# A minibinder against Enterococcus cobalt-factor II C(20)-methyltransferase

The target was cobalt-factor II C(20)-methyltransferase from Enterococcus.

Target sequence: MTKFYGVGTGPGASDLLTIRGREVLQMVDCLYTPEPKKAGKSLALQIVTPYLKEDQMIKQRHFPMVNNWEEKRNAWDKVAEEIISDVKSGLNVAFITLGDPMVYSTYSYLLERMTEQIETETVPGISSFCQISNELQIPLVIDEESYAVLPATADEEILRIALKNISTVILMKVSIALPKIVKLLTELDLLEQTILVSDSSMSSEKIMIGLNELDEQDSLSYFSTMIVYKNRTLKGS

Starting binder, the first template: DDEEEEEFIAKAMRRLLKKVKDKDEDSEVVTIYQETIDGKKIIFIVETDDEEVQKKMQELFLAFREAKRRRRRREEEDDDDDD

Computed backbone of the complex, before any changes:
Amino acid sequence: MTKFYGVGTGPGASDLLTIRGREVLQMVDCLYTPEPKKAGKSLALQIVTPYLKEDQMIKQRHFPMVNNWEEKRNAWDKVAEEIISDVKSGLNVAFITLGDPMVYSTYSYLLERMTEQIETETVPGISSFCQISNELQIPLVIDEESYAVLPATADEEILRIALKNISTVILMKVSIALPKIVKLLTELDLLEQTILVSDSSMSSEKIMIGLNELDEQDSLSYFSTMIVYKNRTLKGS
Amino acid sequence: DDEEEEEFIAKAMRRLLKKVKDKDEDSEVVTIYQETIDGKKIIFIVETDDEEVQKKMQELFLAFREAKRRRRRREEEDDDDDD
């Protein structure tokens, strides 16, 4: 029986793909990947390229980055229908997504359209913030600590409440809202407790520990994550 | 037979791809077919919103892949029989 597979590709390095993810990718007949509107490969596709079969079908589909819920829903319905048709015609199909499929991924929209119609399986991947904390060897949380993961585009008051009250706060895709985030961190005196990582685990990786010298007008990679460590010493411990 | 089938399918794929290029403008629907022939990676890029063309190209690719796999098995059988 053929299936639809969601595969988390991990944060950027090809060797952080799971063994199970690699095995699924080498078995499937068709690979679906998000595509930017401009020419080029998605980052997820770049990560998995070394493991793809020689005779591979790759379907790059556009997933709108607009706020219009109806437009988003219509685009996802169309891709879901295509995937369902492929599986029902006898193909094994994978959809790849950065990090983990259950963490801020469009995969969940596809999955909810499919679980009643075709067999599905989801393969986890390493989220960027897990890779970052492991690379830096600074734990996200210990003991009774808690952490929050928030998009940088979240409402300012929600961000403020989290930053004031939670031991470790992860802010994802900060490039989209950098002036807002820098303003909040400045007001809360958290700049020196914050680490900024762009393109984690990739050759283009950049790490800034303490943000006093961050120029908020600088262009950051779309894949930029901040971790605010309120209970850690980031320098000279 | 298998070699003739591959050539026929490849010709059909080429003709279909040419019709797509002549009619479609920039499309957000892109399918990439990759294949290795004589140690070289060959990539076909199909950009179209036309679902009938999408399905036909997919069917042709799968048929091409199957014909190639049959020819490869026949060549392996010939090598085994010589010994």

All structures and binding effects described here were computed, not measured.

## The first strand and the second helix

The first mutant, Phe61→Val/Arg65→Tyr, was predicted to bind far less potently than the template. In the binder's second helix, Phe61 had rested on target Gln56 and Met57, while Arg65 had formed a salt bridge with target Asp29. The mutant had no reliable docking position, plausibly because it gave up both a broad ring and a complementary charge.

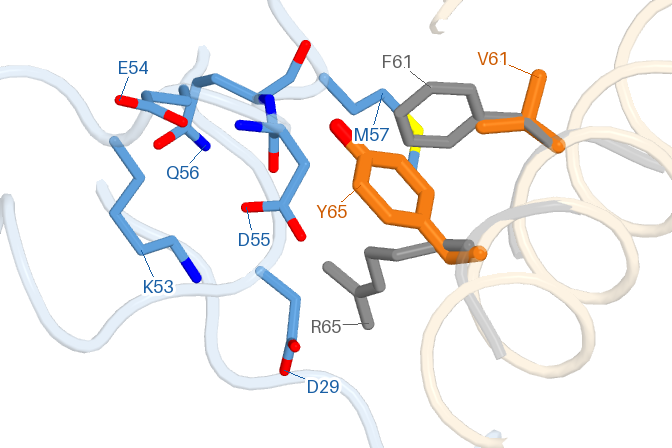
Phe61→Val/Arg65→Tyr overlaid on the template's pose near target Asp29 and Met57, with old side chains gray, new ones orange and target residues blue. Dashes in these pictures mark polar contacts in a single prediction; a bond that most other predictions lack is treated as absent in the text.

Carrying Ser27→Ala/Tyr33→Phe/Gln34→Lys/Ile37→Phe, the binder was severely impaired in modelled binding. On its first strand, Tyr33 had lain against target Met57, and Gln34 had hydrogen-bonded to the backbone of target Lys53 and Gln56. Binder Ser27, in a loop, and Ile37, on the strand, had lacked lasting contacts. No convincing complex emerged to show which edit mattered.

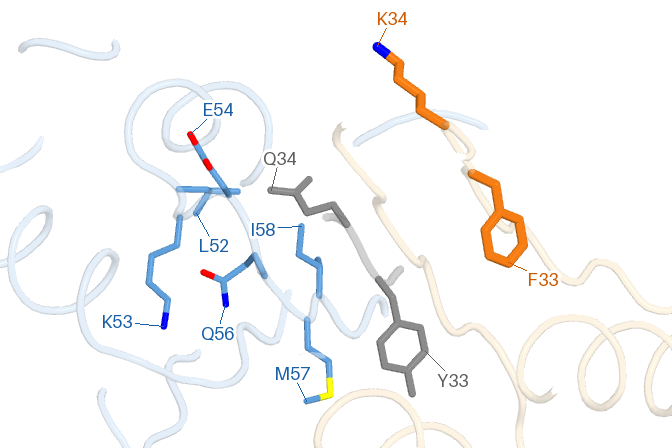
Tyr33→Phe/Gln34→Lys overlaid on the template's pose beside target Lys53, Gln56 and Met57.

Tyr33→Phe/Gln34→Arg improved predicted binding, and this mutant became the template. Binder Phe33 still covered target Met57, suggesting that the hydroxyl was dispensable there. Arg34 kept the glutamine's hydrogen bonds, added backbone pairing with target Asp55 and leaned on target Ile58. Arginine's longer reach may have helped, though neither edit was tested alone.

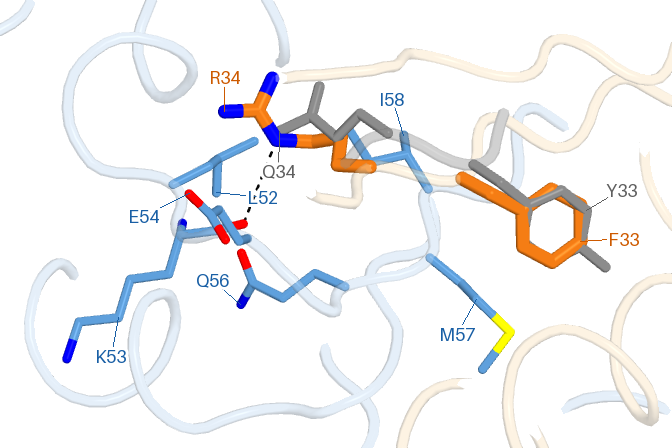
Tyr33→Phe/Gln34→Arg beside target Lys53, Met57 and Ile58.

By computation, Glu28→Arg/Leu62→Val was a large loss for binding. In the binder's loop, Arg28 stayed against target His62 and even gained a hydrogen bond to it. In the helix, however, Leu62 had reached target Leu91, whereas the shorter valine only grazed target Met57. Binder Arg34 also left target Ile58, so lost nonpolar packing may have outweighed the new bond.

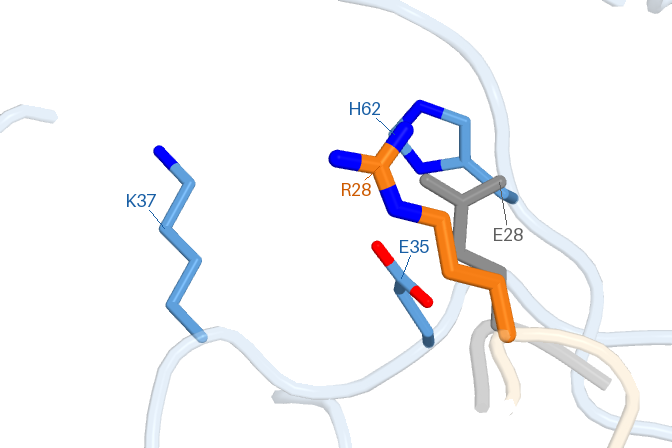
Glu28→Arg near target Lys37 and His62.

Val29→Arg/Phe33→Leu/Arg34→Lys/Gln54→Arg was expected to render the binder far less potent. Strand residue Val29 had lain against target Arg61, which helix residue Gln54 had brushed, so the new arginines may have met repulsion. The other edits removed the ring from target Met57 and the arginine from target Ile58. The binder could not be placed with confidence.

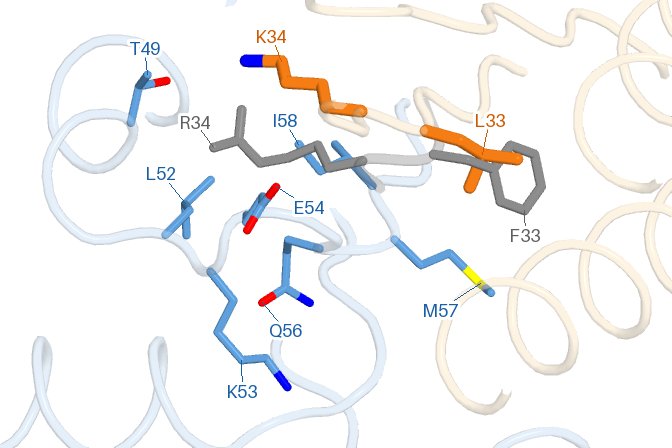
Phe33→Leu/Arg34→Lys beside target Lys53, Met57 and Ile58.

## The periphery and the paired backbones

With Glu47→Ala/Arg72→Lys, the binder was impaired in predicted binding. Neither position, in the second strand and second helix respectively, touched the target consistently before or after, so direct contacts did not explain the result. Elsewhere, binder Glu35 and Thr36 gained contacts, while Arg34 lost its pairing with target Gln56 and binder Glu51 lost a salt bridge to target Lys78.

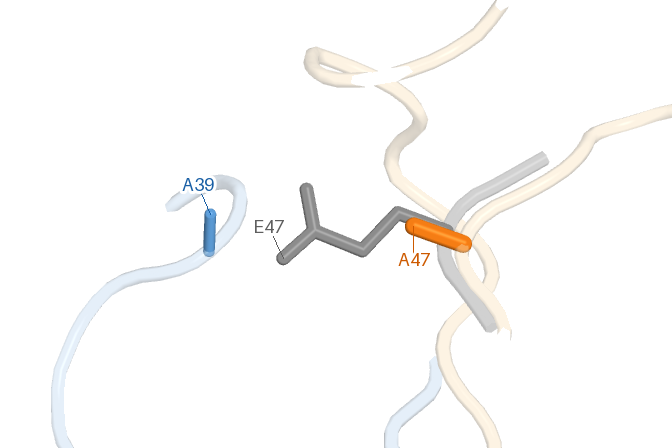
Glu47→Ala with target Ala39.

Arg34→Ile/Lys68→Leu greatly impaired computed binding and left the binding mode unresolved. Binder Arg34 had linked the strand to target Lys53, Asp55, Gln56 and Ile58, and helix residue Lys68 had formed an ion pair with target Glu54. Replacing both positive side chains with hydrocarbon probably suited the nearby acidic loop poorly.

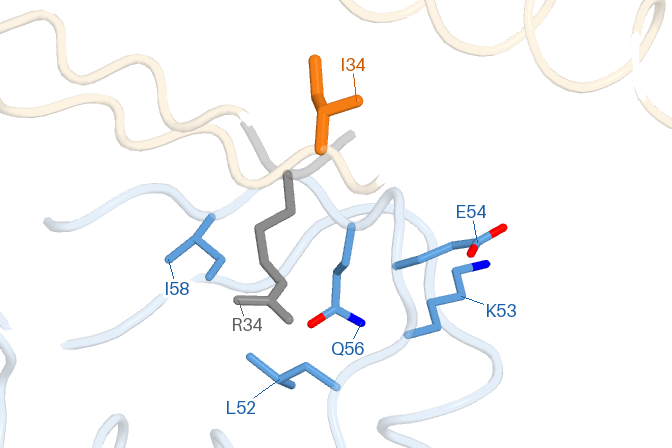
Arg34→Ile near target Lys53, Gln56 and Ile58.

Val30→Ala/Thr36→Ile amounted to a heavy predicted loss. On the binder's first strand, Val30 had bonded through its backbone to target Gln60 and Arg61, and Thr36 had hydrogen-bonded to target Glu54. Alanine favors strands less than valine does, and isoleucine lacks threonine's hydroxyl. Either could explain why no dependable complex was found.

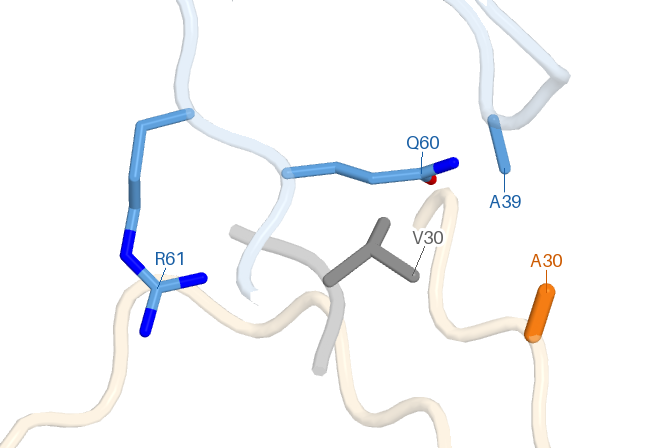
Val30→Ala overlaid on the template's pose beside target Gln60 and Arg61.

## The loop leading into the strand

Glu28→Asp/Phe64→Tyr was predicted to make the binder more potent, and both edits entered the template. The shorter Asp28 still lay against target His62 and now paired with its backbone, which may have extended the strand pairing into the binder's loop. Farther along, binder Glu35 gained a backbone bond to target Glu54 as Arg34 lost its own to target Asp55. Helix position 64 had no persistent contact with either ring, although an indirect contribution remained possible.

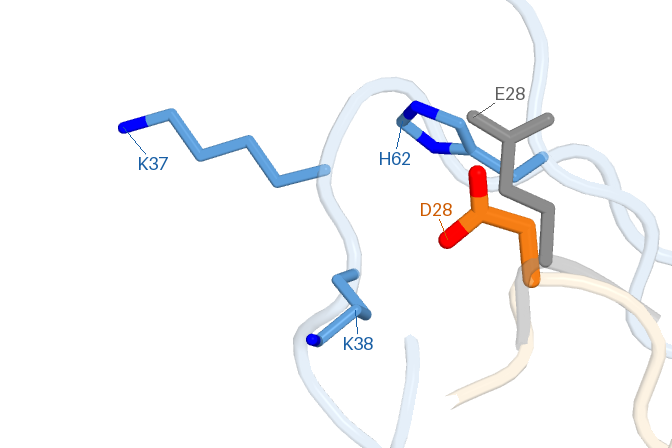
Glu28→Asp near target Lys37, Lys38 and His62.

Bearing Asp26→Pro/Val30→Leu/Glu35→Arg/Arg65→Glu, the binder was much weaker in modelled binding and had no well-defined placement. Loop residue Asp26 had only skimmed target Lys38, while strand residues Val30 and Glu35 had paired with the backbone of target Gln60 and Glu54. The charge reversal at binder position 65 was a reasonable suspect, since it put an acid where arginine had met target Asp29 and Asp55.

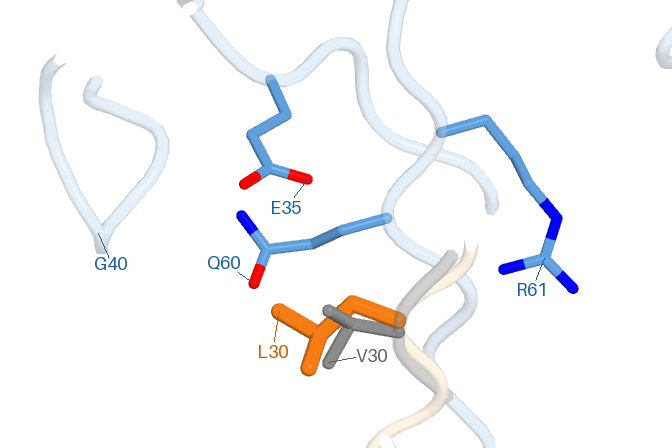
Val30→Leu beside target Gln60 and Arg61.

## The helix face around target Met57

Asp28→Glu/Val29→Ala/Ile32→Leu/Gln58→Met sharply reduced predicted binding. Binder Gln58 had lain on target Met57 while hydrogen-bonding to target Lys59 and Asp86, a polar role that methionine could hardly fill. The other edits altered the loop at target His62 and removed strand-favoring β-branched residues opposite target Arg61 and Ile58. No trustworthy complex remained to distinguish these effects.

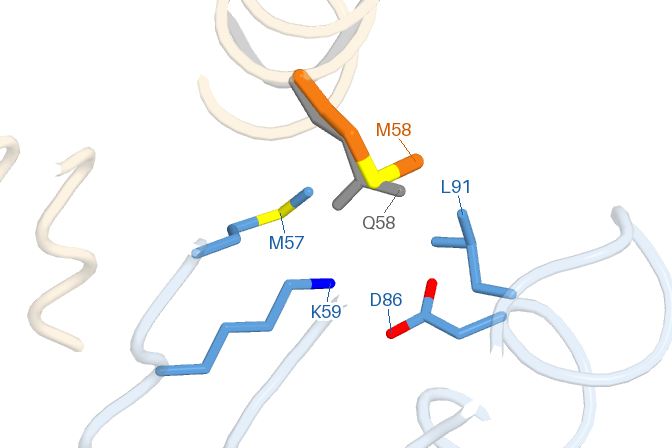
Gln58→Met among target Met57, Lys59 and Asp86.

The calculations made Asp26→Glu/Glu51→Leu/Leu62→Ala/Arg65→Glu a major loss for binding, again without a settled position. Binder Asp26 and helix residue Glu51 had made little or no contact. The likelier causes were the shortening of Leu62, which had reached target Leu91, and the acid at position 65, opposite target Asp29.

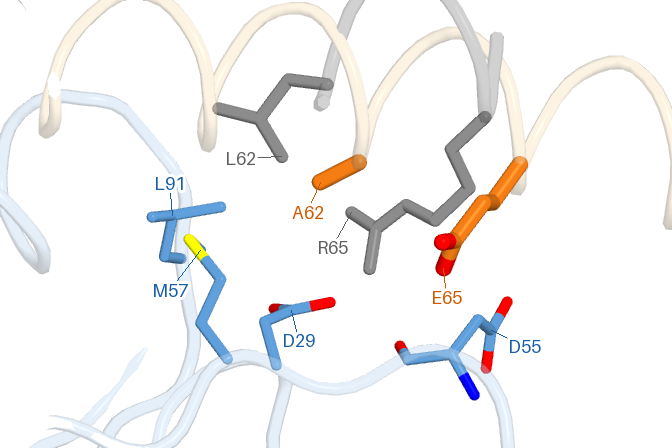
Leu62→Ala/Arg65→Glu overlaid on the template's pose near target Asp29, Asp55 and Leu91.

Phe33→Tyr/Arg34→Ala/Glu51→Asp/Phe61→Tyr was expected to leave the binder far less potent, and its docking was uncertain. The starting binder had accommodated Tyr33, and Glu51 had no regular partner. Suspicion therefore fell on Ala34, probably too short to reach target Ile58, and on the hydroxyl added where Phe61 had fitted against target Asp55, Gln56 and Met57.

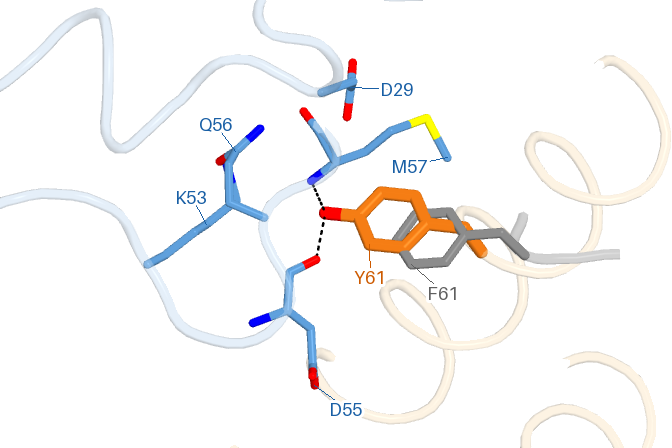
Phe61→Tyr beside target Asp55, Gln56 and Met57.

## The strand beside the target's acidic loop

Carrying Val29→Tyr/Glu35→Met, the binder was essentially unchanged in predicted binding, and the template was retained. Tyr29 rested on target Arg61 as valine had. Met35 removed a negative charge near target Asp55 but gave up backbone pairing with target Glu54. Binder Thr36 gained contacts with both, while Arg34 lost its bond to target Lys53, so gains and losses may have cancelled.

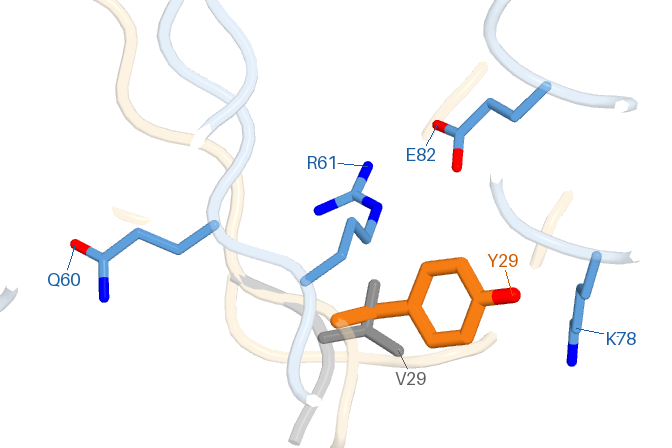
Val29→Tyr near target Gln60 and Arg61.

Glu35→Lys/Phe61→Asp impaired computed binding. Despite its complementary charge, binder Lys35 scarcely met target Glu54 and Asp55. Asp61 kept only a glancing contact with target Met57, making the lost aromatic packing the likelier cause. This mutant still docked, which suggested that companion edits had contributed to the larger losses seen with Val61 and Tyr61.

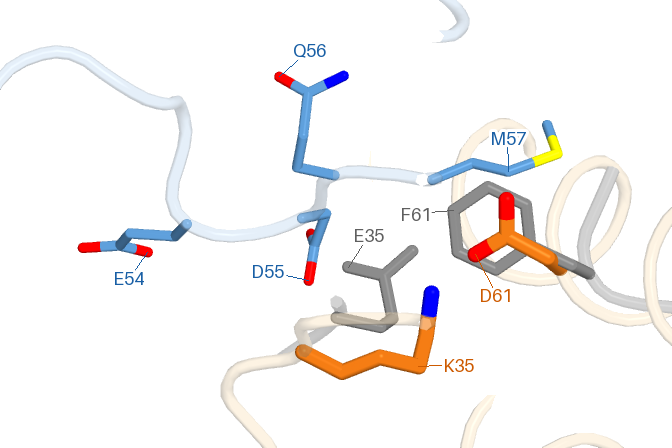
Glu35→Lys/Phe61→Asp beside target Glu54, Asp55 and Met57.

As modelled, Glu3→Arg/Ala10→Val/Val30→Thr/Glu35→Met was a gain for binding, and it became the template. Arg3 and Val10, in the binder's first helix, made no sustained target contact. Thr30, β-branched like valine, preserved the backbone bonds to target Gln60 and Arg61, and Met35 again removed the charge near target Asp55. Binder Asp28 shifted its packing from target His62 to Lys37, and binder Ile32 settled on target Gln60. Arg34 traded its bond to target Lys53 for packing on target Leu52. No single edit could be credited.

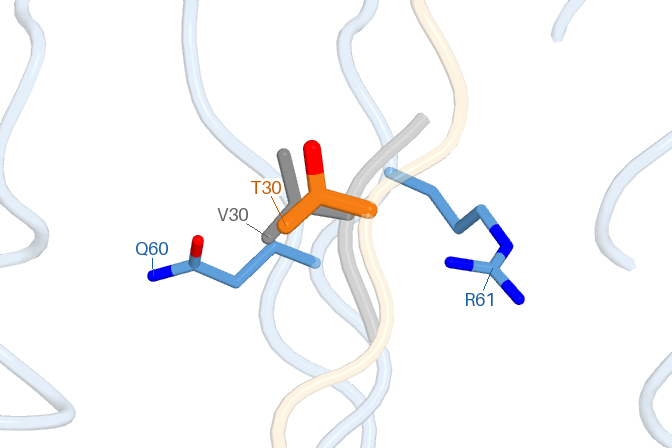
Val30→Thr beside target Gln60 and Arg61.

## The interface as a whole

This last mutant was the best overall and was predicted to bind far better than the starting design. It carried Glu3→Arg/Ala10→Val/Glu28→Asp/Val30→Thr/Tyr33→Phe/Gln34→Arg/Glu35→Met/Phe64→Tyr.

Final binder: DDREEEEFIVKAMRRLLKKVKDKDEDSDVTTIFRMTIDGKKIIFIVETDDEEVQKKMQELFLAYREAKRRRRRREEEDDDDDD

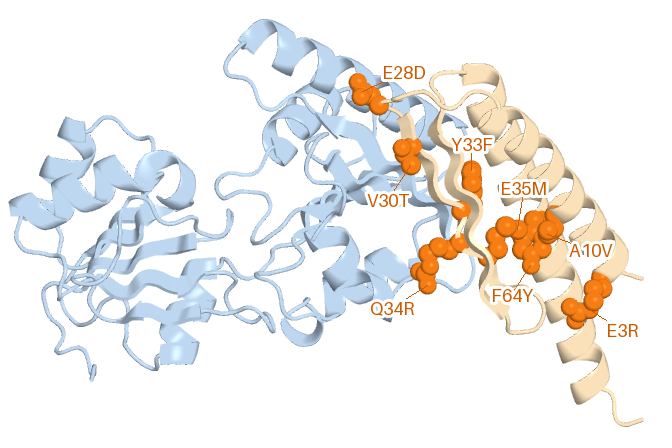
The whole final complex, with the target pale blue, the binder pale orange and the side chains that differ from the start as orange spheres.

The predictions favored a binder strand paired through positions 30, 32 and 34 with the backbone of target Gln60, Ile58 and Gln56. They preferred β-branched residues at 30 and 32, an aromatic ring at 33, arginine at 34 and a hydroxyl at 36, while 29 and 35 tolerated some change. On the helix, they favored Gln58 for target Lys59 and Asp86, Phe61 for target Met57, and Leu62 for target Leu91. Complementary charges flanked this core: binder Asp26 and Asp28 met target Lys37, and binder Arg65, Lys68 and Arg72 met the acidic patch of target Asp29, Glu54 and Asp55.

The predictions disfavored mutants with smaller side chains at binder positions 61 or 62, no positive charge at 65 or 68, alanine or leucine at 30, or lysine, isoleucine or alanine at 34. Because every mutant combined several edits, each of these preferences remained an inference.